The target is the phosphohistidine phosphatase SixA from Succinatimonas.

Target sequence: MIIIIMRHGQAAFCGADRELTADGVDEVKKTARNLCAHYSIKAILSSPKTRAVQTANAVKEALVRNNSAKIEILGDLTPSGEPDLCFDYINAKFAEKSNDAIVLISHIPLVQKMVEYACPKAEIPLFVTGSAFILEETDGRFTAKAFFTPSSEIFLD

Starting minibinder: GMMSFEEYYEEFKAMTPEELAAELDRVKDIPPEELTYRQYMFDAALDYDDRLVLRIAAYRAANQ

This is the structural model for those sequences.
């Protein structure tokens, strides 16, 4: 199973629940198109923060027409979430393993903590806005596969 | 080594609203790939704690 850990796009520095900027929307659309070109996404899990939901919408819009993946809100994906709780939910929800991908839309520091939790030996780049770290899970073991930004695709294996 | 996010967050949380506003002004126009590690962690702290953003907004409203 492929697990894609994505940071939301650039957000405005105002409001209690910050929204993506126009540049932020463009960022996440680029990453989303590249993700959908490489991976068959079966589910999108998002933090409840508006900036994360808007990023999830960009991923959904990039899906191929016959893909019925849905967005689900997961409170454990807020910035203060715990990686073990996130992976426990994934393991319970997606017990049937496939080669399809799930996308998790979250924030710093949690996106970094989730990769560290799954792959403690991986060198983790800075999660710029709209970037995504791609993991492969096989029998409870994770390997670091790739890191995508709005402008680049870096394969790690 | 490098400071953890939690260590940076405690530093930023201890800053005055004026200091936070000045830091935001330095960071807001920098391309993401050009941020220093500290500036990246400041952006991350704003993601982590919505109250920091609200403190900046309150300071600016009081000083217009």
């Amino acid at each position: 199973m492929i697990i894609i850990i994505m940071r939301h796009g650039q957000a405005a520095f105002c409001g209690a629940d910050r929204e993506l900027t126009a540049d932020g929307v463009d960022e996440v659309k680029k990453t989303a198109r590249n993700l959908c070109a490489h991976y068959s996404i079966k589910a999108i899990l998002s933090s409840p923060k508006t900036r994360a939901v808007q990023t999830a919408n960009a991923v959904k819009e990039a899906l191929v027409r016959n893909n019925s993946a849905k967005i689900e809100i997961l409170g454990d994906l807020t910035p203060s979430g715990e990686p073990d709780l996130c992976f426990d939910y994934i393991n319970a929800k997606f017990a049937e393993k496939s080669n399809d991908a799930i996308v998790l839309i979250s924030h710093i520091p949690l996106v970094q903590k989730m990769v560290e939790y799954a792959c403690p030996k991986a060198e983790i780049p800075l999660f710029v806005t709209g970037s995504a770290f791609i993991l492969e899970e096989t029998d409870g073991r994770f390997t670091a596969k790739a890191f995508f930004t709005p402008s680049s695709e870096i394969f790690l294996d | 080594g490098m400071m953890s996010f939690e260590e940076y967050y405690e530093e930023f949380k201890a800053m005055t609203p004026e200091e936070l506003a000045a830091e935001l002004d330095r960071v807001k126009d920098i391309p993401p790939e050009e941020l220093t590690y500290r500036q990246y962690m400041f952006d991350a702290a704003l993601d982590y704690d919505d109250r920091l953003v609200l403190r900046i907004a309150a300071y600016r409203a009081a000083n217009q």

All structures and binding outcomes described here are computed predictions, not measurements.

The first mutant, P32L in a binder loop, ranks worse than the starting design. Proline rests against target V128. Leucine keeps that contact and also reaches target T129, while binder V53 picks up target C14. These additions do not explain the decline, though the loop may miss the rigidity of proline. The starting design remains the running best.

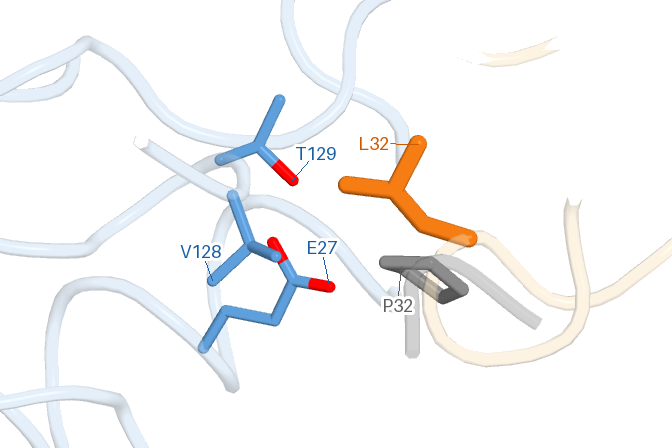
P32L beside target E27, V128 and T129, with the old side chain in gray, the new one in orange and target residues in blue. In every panel, a dashed line is a polar contact in that particular model; the discussion ignores those that don't recur across predictions.

Y40V, in helix 3, is predicted to boost binding greatly. Tyrosine lies across target I108, Q112, L126 and F127, hydrogen bonding to Q112 and the F127 backbone, whereas valine touches only L126. Elsewhere, binder F5 and M41 now reach target I108 and binder D43 adds a salt bridge to target R18, although some contacts lapse, including the bridge from binder D50 to target R51. The smaller side chain may let its neighbors seat better. Y40V is carried forward in the new running best.

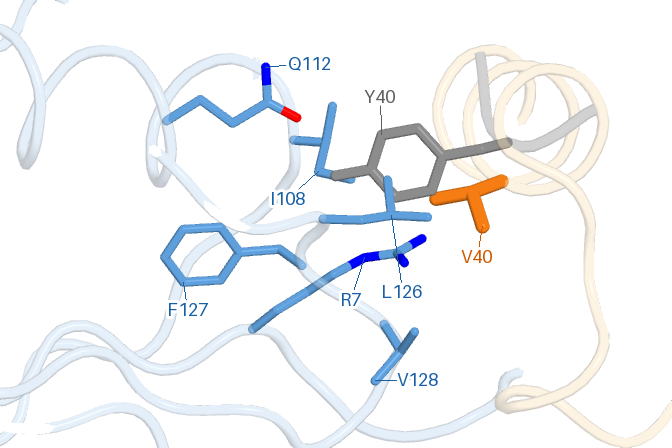
Y40V among target R7, I108, Q112, L126, F127 and V128.

Pairing E6L in helix 1 with Y48H in helix 3 gives a mutant that ranks far worse than the running best. Leucine cannot keep the glutamate's salt bridge to target K113. Tyrosine covers target P79, S80 and P109, but the smaller, more polar histidine only grazes P79. Aromatic rings stack well against prolines, so this loss could matter, but its cost cannot be separated from that of the salt bridge.

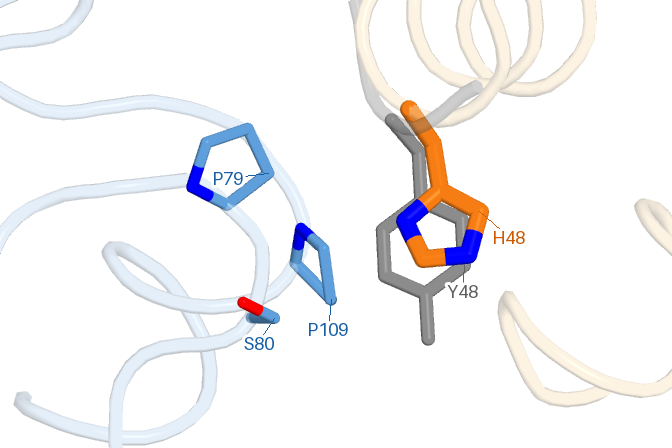
Y48H next to target P79, S80 and P109.

The loop substitution I30T leaves predicted binding about the same. Isoleucine only brushes target Q10, and threonine has no consistent partner, which suggests that this side chain contributes little. Binder D50 also loses its salt bridge to target K49, while binder V27 gains contact with target F13. The running best keeps I30.

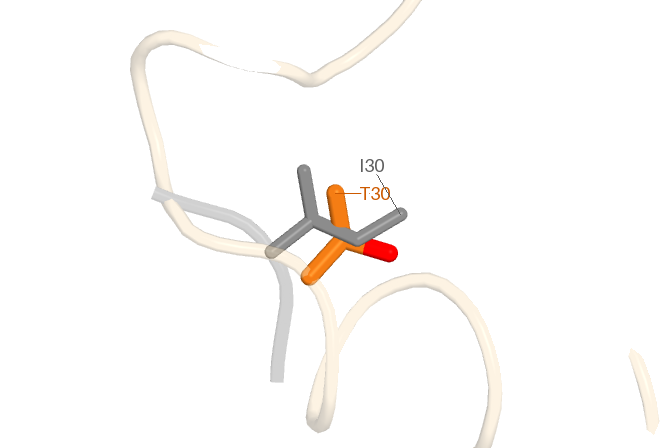
I30T, with no target residue near enough to be drawn.

D43L in helix 3 and V53A in helix 4 are together predicted to diminish binding. Aspartate forms salt bridges with target R7 and R18, which leucine trades for a nonpolar contact with target F13. Alanine gives up the valine's contact with target C14. Removing a negative charge beside arginines is a plausible cause, though the shorter side chain at 53 may contribute. Neither substitution is kept.

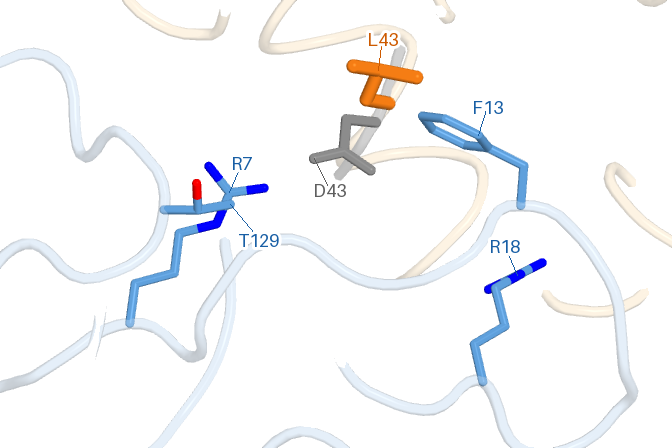
D43L with target R7, F13, R18 and T129.

The mutant carrying Y37R in helix 3 and V53M in helix 4 ranks better. Both positions keep their target partners, L126 for residue 37 and C14 for residue 53. Binder V27 and D43 gain contact with target F13, while binder M41 leaves target I108 and binder D47 loses its salt bridge to target R7. A closer fit around F13 may outweigh the losses, but neither substitution can be credited alone. Both join Y40V in the running best.

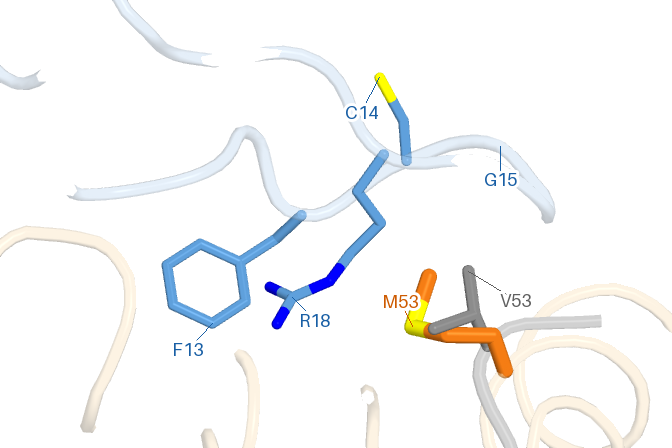
V53M near target F13, C14, G15 and R18.

V40F with Y48A, both in helix 3, is predicted to diminish binding sharply. Phenylalanine spreads over target I108, L126, F127 and V128, and binder R37 loses its hold on L126. Alanine is too short to cover target P79, S80 and P109 as tyrosine does. Renewed bulk at 40 and the missing ring at 48 could each be harmful, and the broader contact at 40 does not rescue the pair.

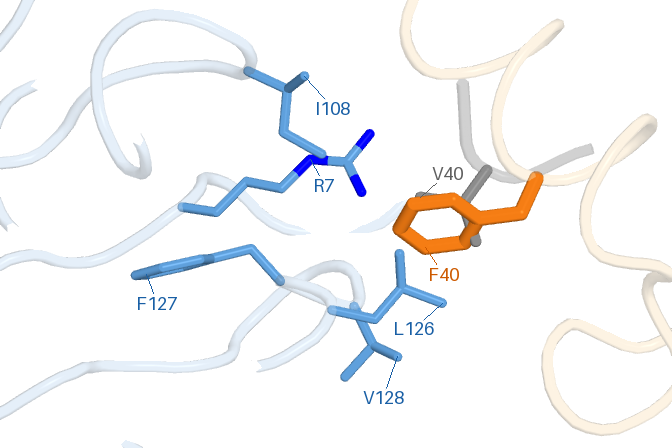
V40F among target R7, I108, L126, F127 and V128.

L46S, in helix 3, ranks far worse. Leucine sits against target F13. Serine still touches that ring and adds a hydrogen bond to target R18, while binder D43 loses its backbone hydrogen bond with the same arginine. The likely reading is that F13 needs a substantial hydrophobic partner here, and that a new polar contact is a poor replacement.

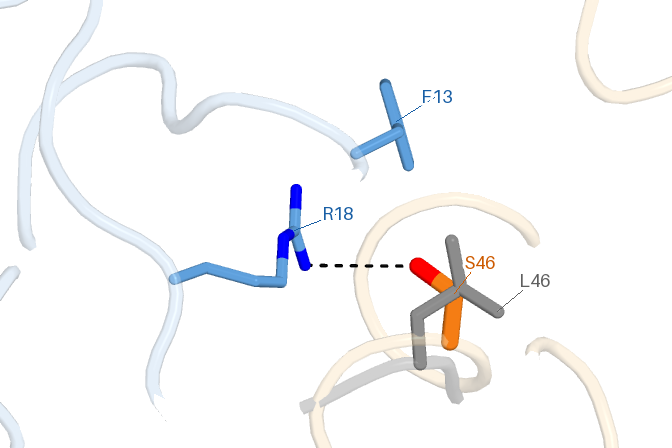
L46S beside target F13 and R18.

Combining E6R in helix 1 with Y48Q in helix 3 brings a large drop in predicted binding. Arginine removes the salt bridge to target K113 and puts a like charge in its place. Glutamine, flexible and polar, only skims target P79, S80 and P109. As with E6L and Y48H, the charge pair and the aromatic contact disappear together, so their shares are unknown.

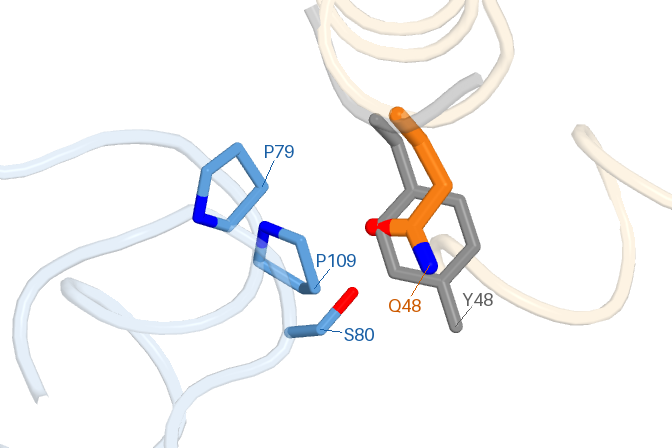
Y48Q next to target P79, S80 and P109.

With the loop substitution E33G, the design ranks about level with the running best. Glutamate hydrogen bonds to target T149 and S151, and glycine makes no lasting contact. Those bonds appear to be worth little, perhaps because water can satisfy the same groups. The substitution is not carried forward.

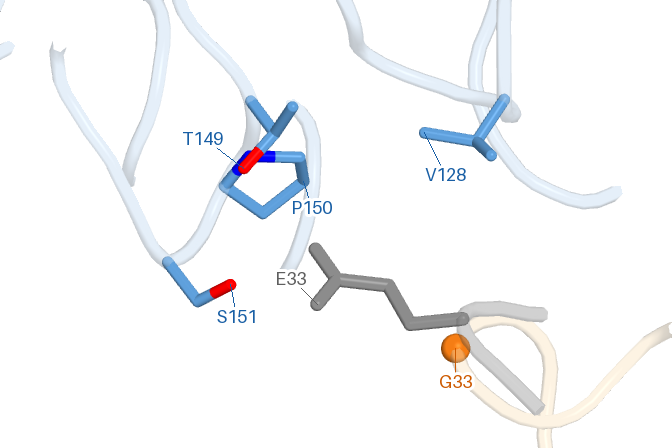
E33G near target V128, T149, P150 and S151.

V40Y and D43S, both in helix 3, together rank far worse. The restored tyrosine recovers its hydrogen bonds to target Q112 and the F127 backbone, but binder F5 loses target I108, reversing a gain seen with valine. Serine forfeits the salt bridges to target R7 and R18 and the contact with target F13. The earlier Y40V result makes tyrosine a suspect, and the lost charge may add to the cost.

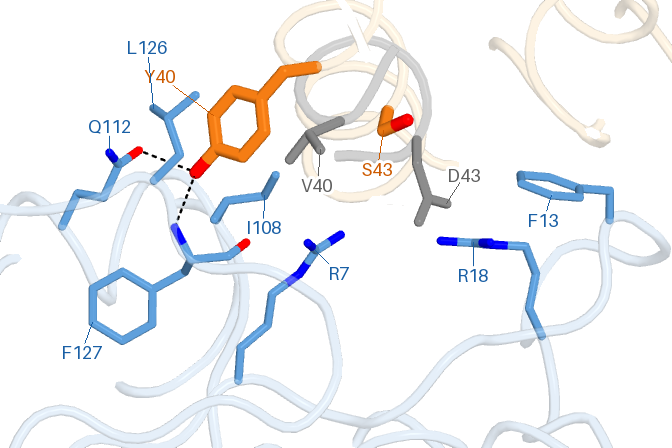
V40Y and D43S with target R7, F13, R18, I108, Q112, L126 and F127.

F5Y in helix 1 with V40S in helix 3 is predicted to diminish binding greatly. In the running best, phenylalanine meets target I108 and P109, and valine meets target L126. The mutant cannot be placed reliably on the target, so its contacts offer no explanation. Each substitution brings a hydroxyl to a nonpolar contact, where burying it could be costly.

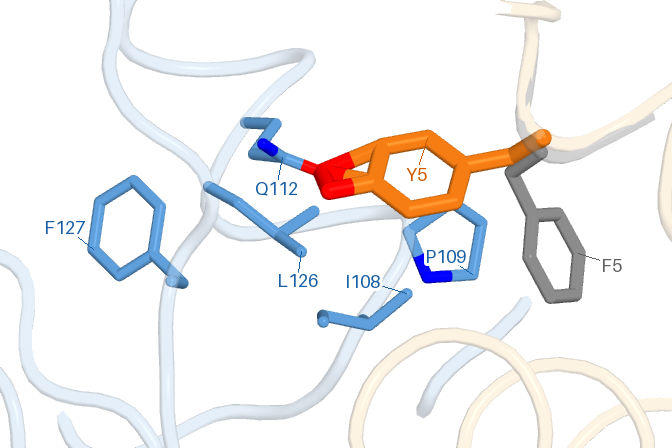
F5Y with target I108, P109, Q112, L126 and F127.

The helix 3 mutant L46K ranks far below the running best. Its position on the target is too uncertain to show what replaces the leucine's contact with target F13. Taken with L46S, the result suggests that this site needs a hydrophobic side chain, since a small polar residue and a long charged one both fare badly as single substitutions.

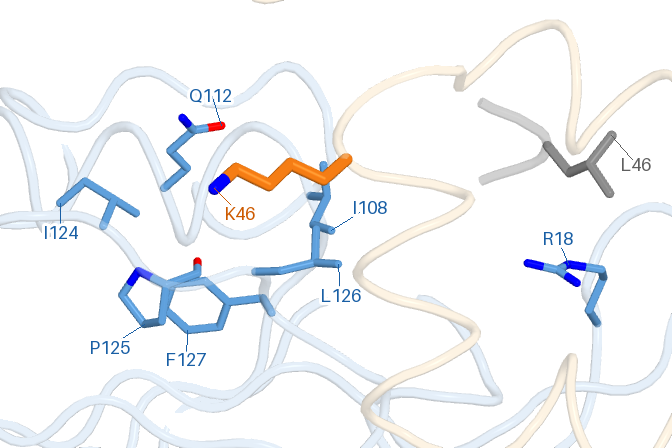
L46K laid onto the earlier design's pose, with target residues including R18, I108, Q112, L126 and F127.

Making the adjacent loop substitutions P32G and E33G has little effect on predicted binding. The proline's contacts with target Q10 and E27 become marginal and the glutamate's hydrogen bonds to target T149 and S151 vanish, while binder I30 gains a backbone hydrogen bond with Q10. This tolerance argues against lost proline rigidity as the whole explanation for P32L, where leucine itself may be the poorer fit. The running best is unchanged.

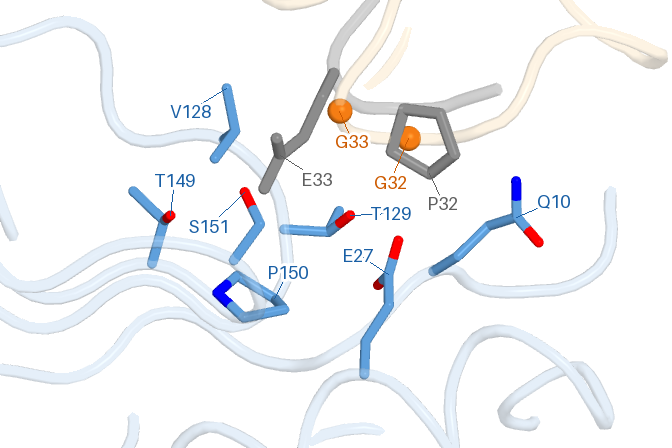
P32G and E33G near target Q10, E27, V128, T129, T149, P150 and S151.

E6I in helix 1 together with A44F in helix 3 ranks far worse. Beforehand, glutamate pairs with target K113 and alanine fits against target I108, but no dependable arrangement emerges for the mutant. Isoleucine cannot form the salt bridge, and a phenyl ring may not fit where a methyl group sits. Either could account for the result.

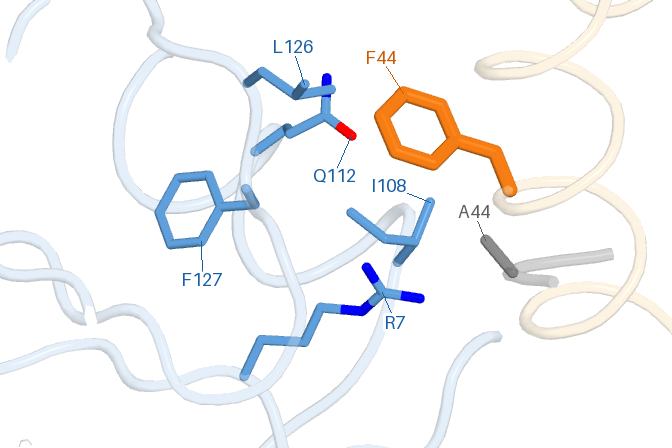
A44F among target R7, I108, Q112, L126 and F127.

E33W, in the loop before helix 3, ranks about the same and is not kept. Tryptophan loses the hydrogen bonds to target T149 and S151 and finds no stable contact of its own. With both glycine and tryptophan tolerated, position 33 seems to matter little to the interface.

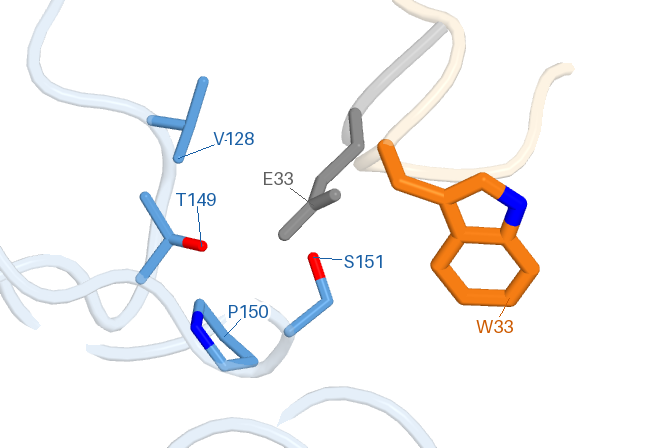
E33W near target V128, T149, P150 and S151.

The mutant with V27R in helix 2 and Y48W in helix 3 is predicted to bind much more weakly. Arginine still touches target F13, and tryptophan still covers target P79, S80 and P109. The losses lie elsewhere: binder D43 gives up its salt bridge to target R7 and its backbone hydrogen bond with target R18, and binder P32 leaves target Q10. Either larger side chain could be nudging the binder out of place.

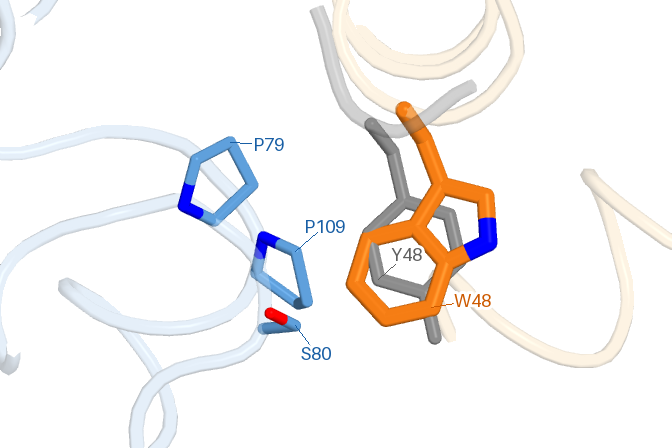
Y48W next to target P79, S80 and P109.

F5V, in helix 1, is predicted to diminish binding severely. Valine touches target I108 and P109 just as phenylalanine does, and binder D50 even gains a salt bridge to target K49, so the contact partners do not explain the drop. The aromatic ring probably covers this hydrophobic patch more fully than a short branched side chain can.

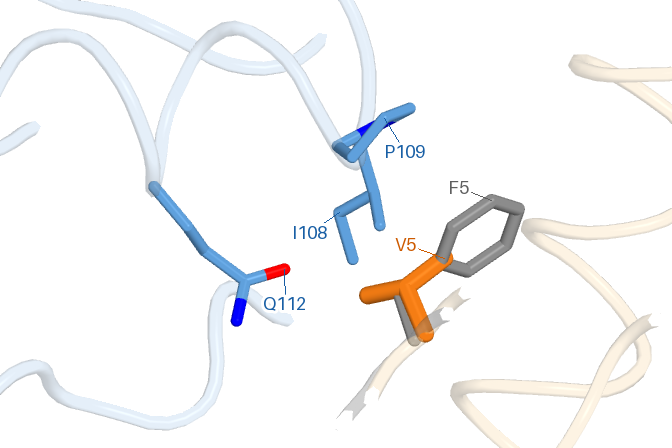
F5V beside target I108, P109 and Q112.

The best design overall carries Y40V, Y37R and V53M, and it ranks far better than the starting design, with a confidently predicted interface.

Final sequence: GMMSFEEYYEEFKAMTPEELAAELDRVKDIPPEELTRRQVMFDAALDYDDRLMLRIAAYRAANQ

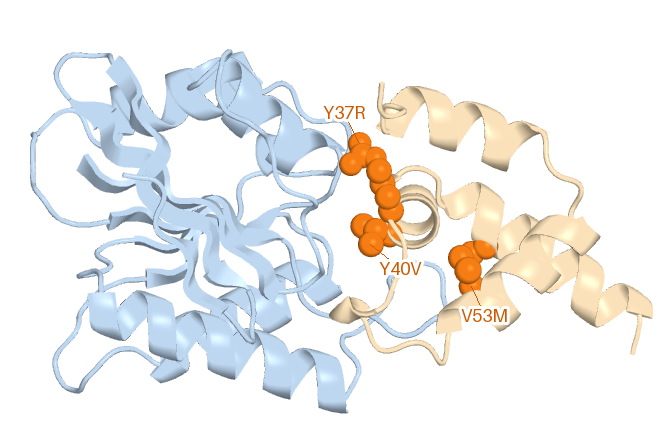
The whole final complex, with the target in pale blue, the binder in pale orange and the side chains from Y37R, Y40V and V53M as orange spheres.

The predictions favor a binder that presents helix 3 to SixA, with acidic residues facing the target's arginines and hydrophobic residues around them. The clearest evidence comes from single substitutions at binder positions 5, 40 and 46. Position 5 favors phenylalanine over valine against target I108 and P109. Position 40 favors a compact valine against target L126, even though tyrosine reaches more of the target. Position 46 favors leucine against target F13, and polar or charged replacements such as serine and lysine are best avoided.

Paired substitutions give less certain support for keeping binder D43 against target R7 and R18, binder Y48 over target P79, S80 and P109, binder E6 opposite target K113, and a small residue at binder position 44 beside target I108. Binder R37 and M53 are favored as a pair. Binder D47 engages target H8, R18 and R51, but no mutant tests it. The binder loop is more forgiving at positions 30, 32 and 33, although no substitution tried there improves the ranking and leucine at 32 lowers it. Overall, the predictions disfavor removing the acids at 6 and 43, replacing the rings at 5 and 48, and adding aromatic bulk at 40 or 44.